User: The target is a malectin domain-containing protein from Mesangiospermae.

Target sequence: MSSFHINCGGRQETINGVTYDNDTDPASASMFFRSQRYYWAFSSTGNFINKGDGDYISTLNNTSILSMDNSQLYVNARISPISLTYYGFCLKNGTYTVKLHFAEIMFTGDKTYGNLGRRIFDIYIQGKLVLRDFNIADEAGGVGKEVIKSFRAVVTNSTLEIRFYWAGKGTTEIPSKGTYGPLISAISGKLYAFMMLLL

Starting nanobody, numbered sequentially: EVKLVESGGGLVQPGGSLRLSCAASGFTVSKAVMGWYRQTPGKQRDLVADIIGDSPPNYGDSVKGRFTISRDNTKNTVYLQMNSLKPEDTAVYYCAAVLIDFSDDPYWGQGTQVTVSS

All structures and binding effects here are predictions from modelled interfaces, not measurements.

The first step changes the binder's I to N at position 52, S to T at position 55 and S to D at position 103. Would this variant outcompete the starting design?

Advisor: No, it is predicted to lose heavily. Originally, I52 packs against target R152 and Y192, while S55 hydrogen-bonds to R152's backbone. The variant cannot be placed reliably, so its contacts offer no explanation. The start remains the working design.

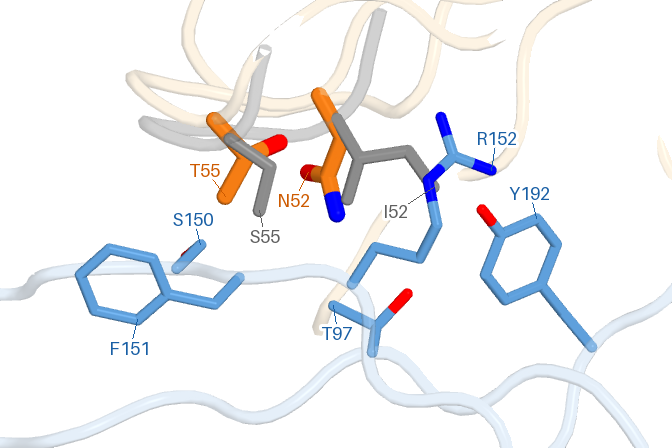
I to N at position 52 and S to T at position 55, overlaid on the earlier pose near target R152 and Y192 (old side chains gray, new orange, target blue). The close-ups each come from a single predicted structure, whose polar contacts are dashed; some don't hold up in repeat predictions, and the text doesn't count them.

User: How do D to E at position 54, N to R at position 58 and P to Q at position 106 affect binding strength?

Advisor: Predicted strength increases, making this the working design. In a shifted pose, E54 keeps the salt bridge to target K149 and adds packing there. R58 hydrogen-bonds to target T95, despite the like charge of target R152 nearby. Q106 reaches target F194 and M195, where proline made no steady contact. Together these gains may outweigh losing D101's salt bridge to target K99.

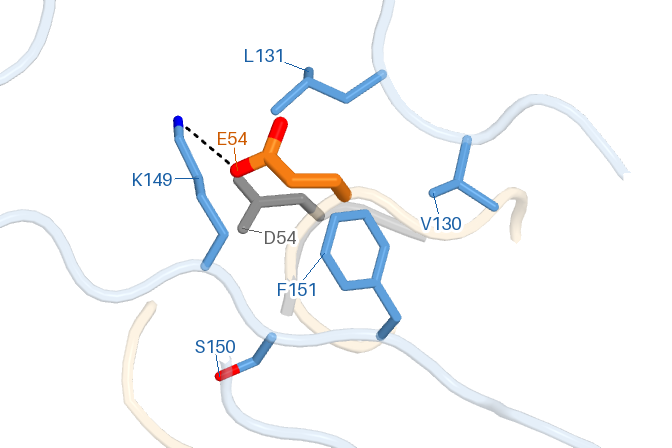
D to E at position 54, beside target K149, S150 and F151.

User: Is a variant with I to D at position 100 and F to W at position 102 the better binder?

Advisor: No, it is predicted worse. Position 100 leaves target T97 and K99 for I148 and S150, and W102 reaches target L73, Y74 and E146. The pose shifts and I52 loses target T97, so the new contacts may come at the expense of overall fit.

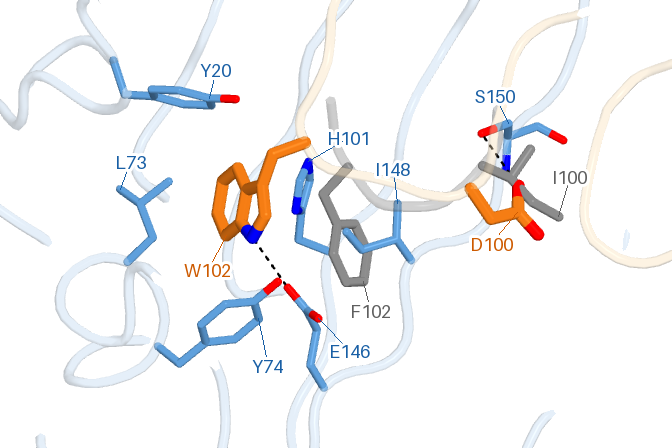
I to D at position 100 and F to W at position 102, near target Y74 and I148, with the old binder overlaid on the new pose.

User: Do L to D at position 99 and S to P at position 103 impair binding?

Advisor: No, modelled binding improves, and both CDR3 edits carry forward. Unlike serine, P103 rests against target K190 and Y192, and it may stiffen the loop. Position 99 makes no steady contact either way. D101 regains its salt bridge to target K99, while D104 loses its bridge to target K190.

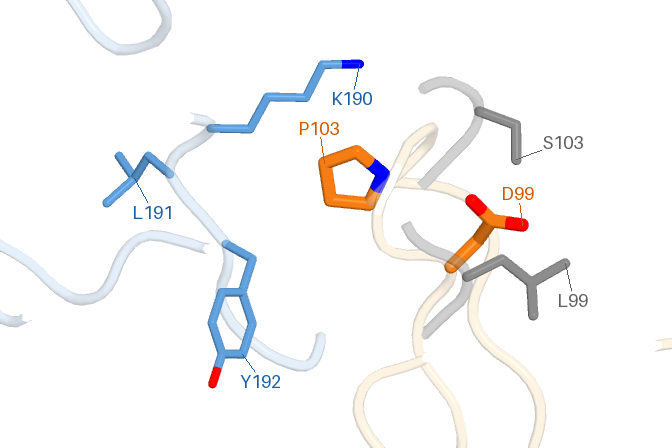
L to D at position 99 and S to P at position 103, with target K190 and Y192 and the old binder overlaid on the new pose.

User: Is binding diminished with E to Y at position 54 and S to Q at position 55?

Advisor: Yes, sharply in the prediction, and no dependable pose emerges. The edits remove the charge paired with target K149 and enlarge a small residue lying against target F151 and R152. Either could unsettle CDR2.

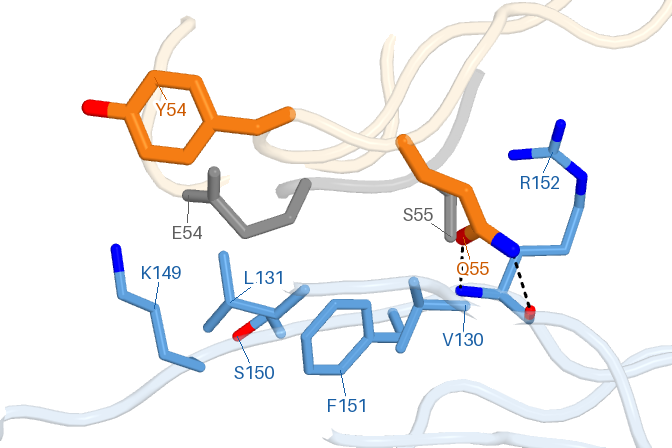
E to Y at position 54 and S to Q at position 55, near target K149, F151 and R152.

User: Would V to I at position 98 with I to L at position 100 outcompete the working design?

Advisor: Yes, it is expected to, and it becomes the working design. I98 keeps target F194 and adds Y192. L100 preserves packing against target T97 and K99 and adds a backbone hydrogen bond to K99. These modest hydrophobic changes plausibly refine the fit.

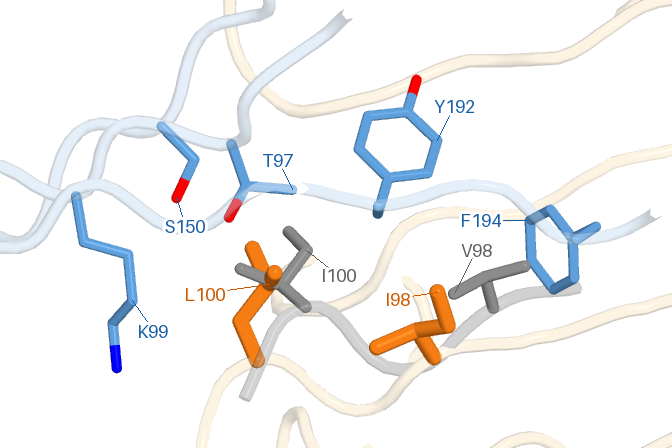
V to I at position 98 and I to L at position 100, near target T97, K99, Y192 and F194.

User: What do I to A at position 52 and F to L at position 102 do to binding strength?

Advisor: Computed strength falls steeply. I52 spans target T97, S150, F151 and R152, whereas alanine reaches only R152. L102 gives up target N16 and merely grazes V18. Lost packing at either site could be responsible.

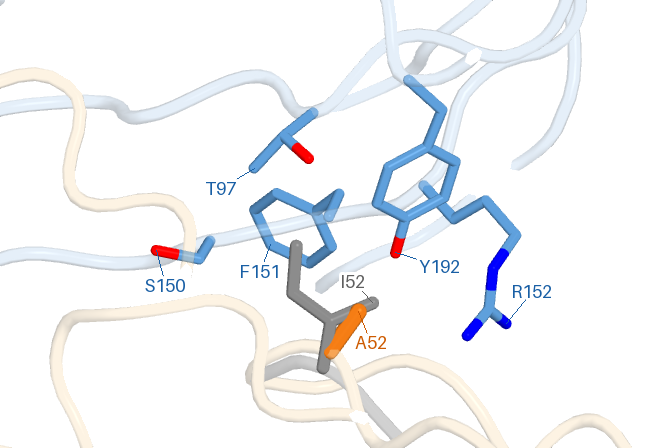
I to A at position 52, near target T97, F151 and R152.

User: Do D to F at position 50 and S to A at position 55 make a better binder?

Advisor: No, it is predicted far worse, with no trustworthy pose. Phenylalanine cannot reproduce D50's salt bridge to target R152 or its hydrogen bond to target Y192, and alanine lacks serine's hydroxyl. Losing these polar groups probably matters.

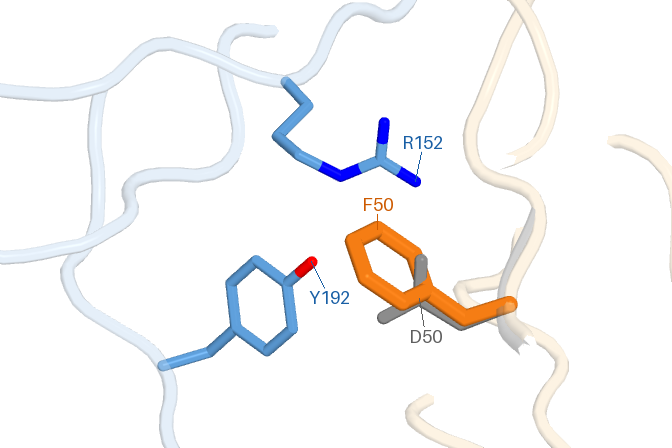
D to F at position 50, overlaid on the earlier pose beside target R152 and Y192.

User: Do I to M at position 98 and Q to R at position 106 impair binding?

Advisor: Yes, modelled binding is impaired. M98 retains target Y192 and F194, and R106 adds hydrogen bonds to the target's backbone at A193 and F194. Losses elsewhere may offset this: V33 leaves target F194, and L100 loses its hydrogen bond to target K99.

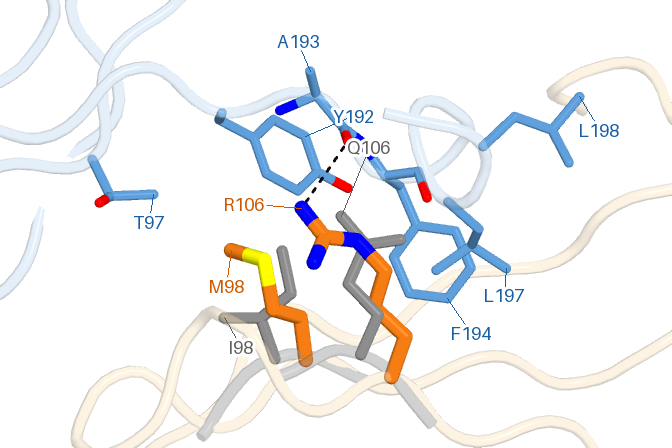
I to M at position 98 and Q to R at position 106, near target Y192, A193 and F194.

User: Is binding diminished with I to L at position 51 and F to I at position 102?

Advisor: Yes, a large drop is predicted. Position 51 only brushes target R152 either way. I102 loses target N16, P103 leaves target K190, and L100's hydrogen bond to target K99 disappears, suggesting a disturbed CDR3.

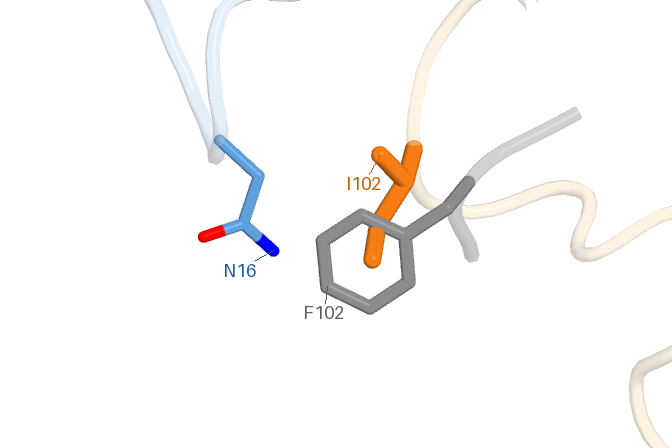
F to I at position 102, with target N16.

User: Would I to Q at position 51, L to Y at position 100 and Q to E at position 106 outcompete the working design?

Advisor: No, the variant is expected to lose by a wide margin. Q51 remains peripheral. Y100 adds target S150 but loses the backbone hydrogen bond to target K99, while E106 gains one to target M195. These contacts do not explain so large a drop.

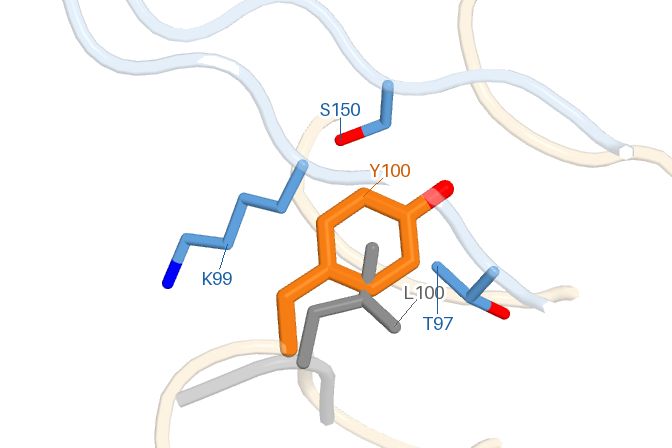
L to Y at position 100, near target T97, K99 and S150.

User: Identify the impact of R to D at position 58 and F to Y at position 102.

Advisor: Predicted strength is about the same, so the working design stays. D58 removes a like charge near target R152 but also most of the packing there, possibly an even trade. Y102 keeps an aromatic ring against target N16.

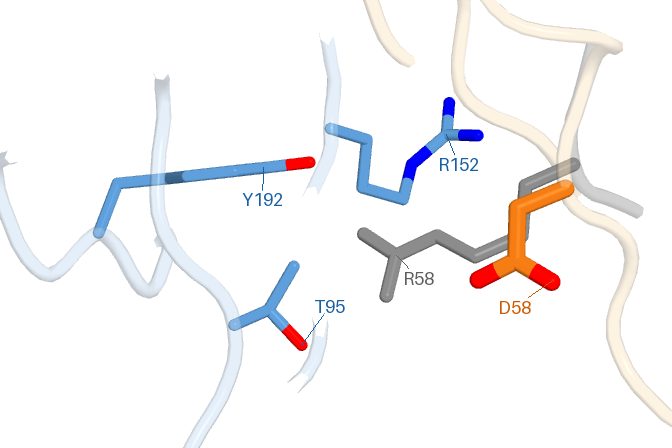
R to D at position 58, near target T95 and R152.

User: Is the binder better with V to A at position 33, D to K at position 50 and P to L at position 56?

Advisor: No, it is predicted much worse, and its placement is uncertain. K50 would put a positive charge by target R152, where aspartate formed a salt bridge. Shrinking V33 may cost packing against target Y192 and F194, and replacing P56 may disturb its backbone hydrogen bond to R152.

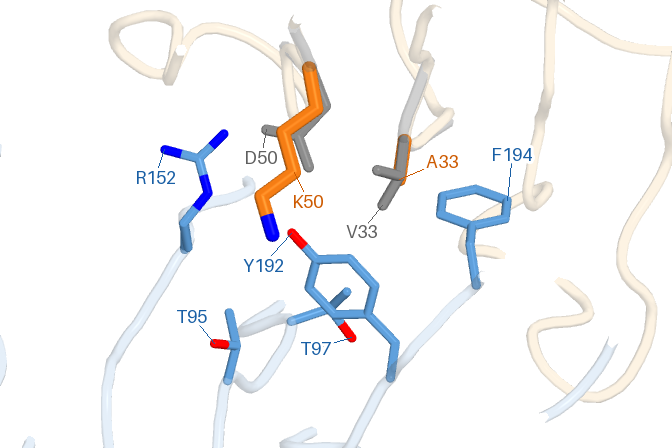
V to A at position 33 and D to K at position 50, overlaid on the earlier pose near target R152, Y192 and F194.

User: Do V to L at position 33 and E to F at position 54 impair binding?

Advisor: Yes, computed binding weakens. F54 keeps its packing but cannot form the salt bridge to target K149. L33 retains target Y192 and F194, while I98 loses Y192, perhaps through crowding.

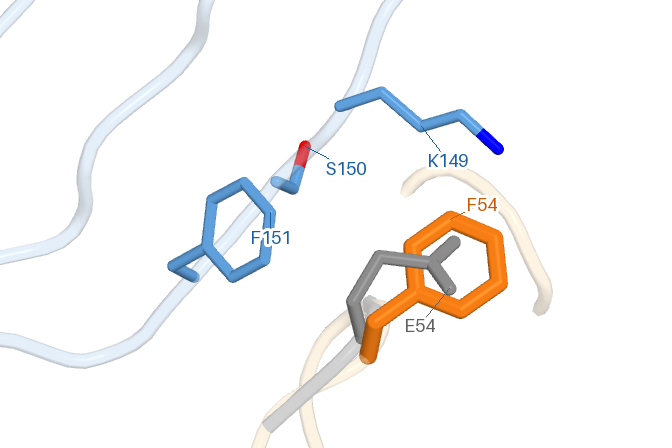
E to F at position 54, beside target K149, S150 and F151.

User: Is binding diminished with R to N at position 58 and Q to D at position 106?

Advisor: Yes, it is predicted to diminish. N58 scarcely reaches target R152. D106 gains target M195, but that may not compensate for D50 losing its hydrogen bond to target Y192 and for reduced packing by binder I52 and L100.

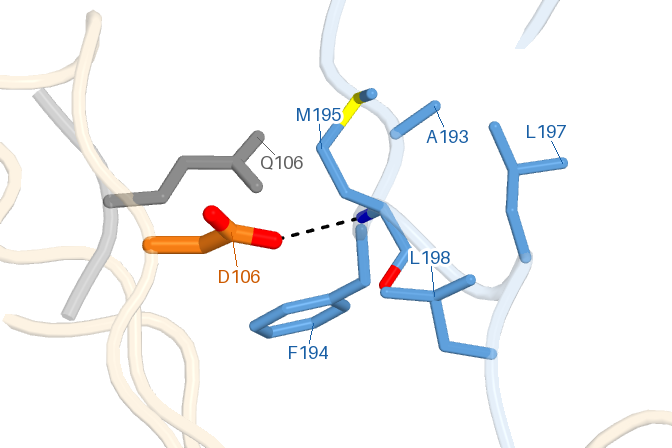
Q to D at position 106, near target F194 and M195.

User: Which design is best overall?

Advisor: The working design from the sixth step, carrying E54, R58, I98, D99, L100, P103 and Q106. It is predicted to bind far better than the start, with a confidently modelled interface.

Final sequence: EVKLVESGGGLVQPGGSLRLSCAASGFTVSKAVMGWYRQTPGKQRDLVADIIGESPPRYGDSVKGRFTISRDNTKNTVYLQMNSLKPEDTAVYYCAAIDLDFPDDQYWGQGTQVTVSS

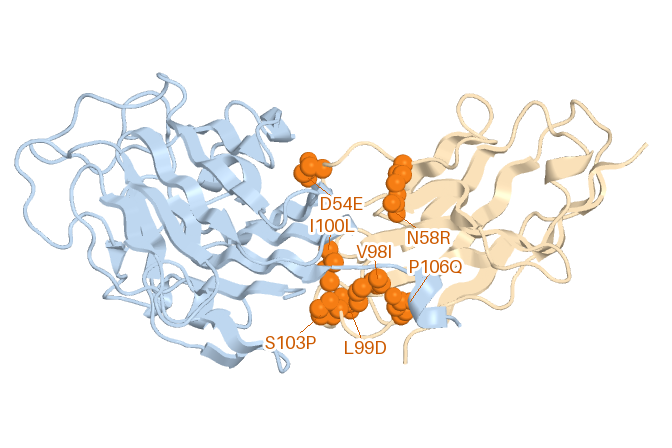
The final complex, with the target pale blue, the binder pale orange and changed side chains as orange spheres.

User: What does this target want from a binder?

Advisor: The edits come in groups, so individual preferences are inferences. In CDR2, the predictions favor acids at positions 50 and 54, facing target R152 and K149. Between them, they favor hydrophobic I52, along with a small hydrogen-bonding S55 against target F151 and R152.

They also favor aliphatic V33 and I98 against target Y192 and F194, and leucine at position 100 against target T97 and K99. Further along CDR3, they favor F or Y at 102, proline at 103 and neutral glutamine at 106, with acidic D101 and D104 pairing with target K99 and K190. Position 58 seems tolerant of either charge.

The predictions disfavor variants that remove the CDR2 acids, shrink I52, replace S55, put D or Y at 100, put L, I or W at 102, or charge position 106.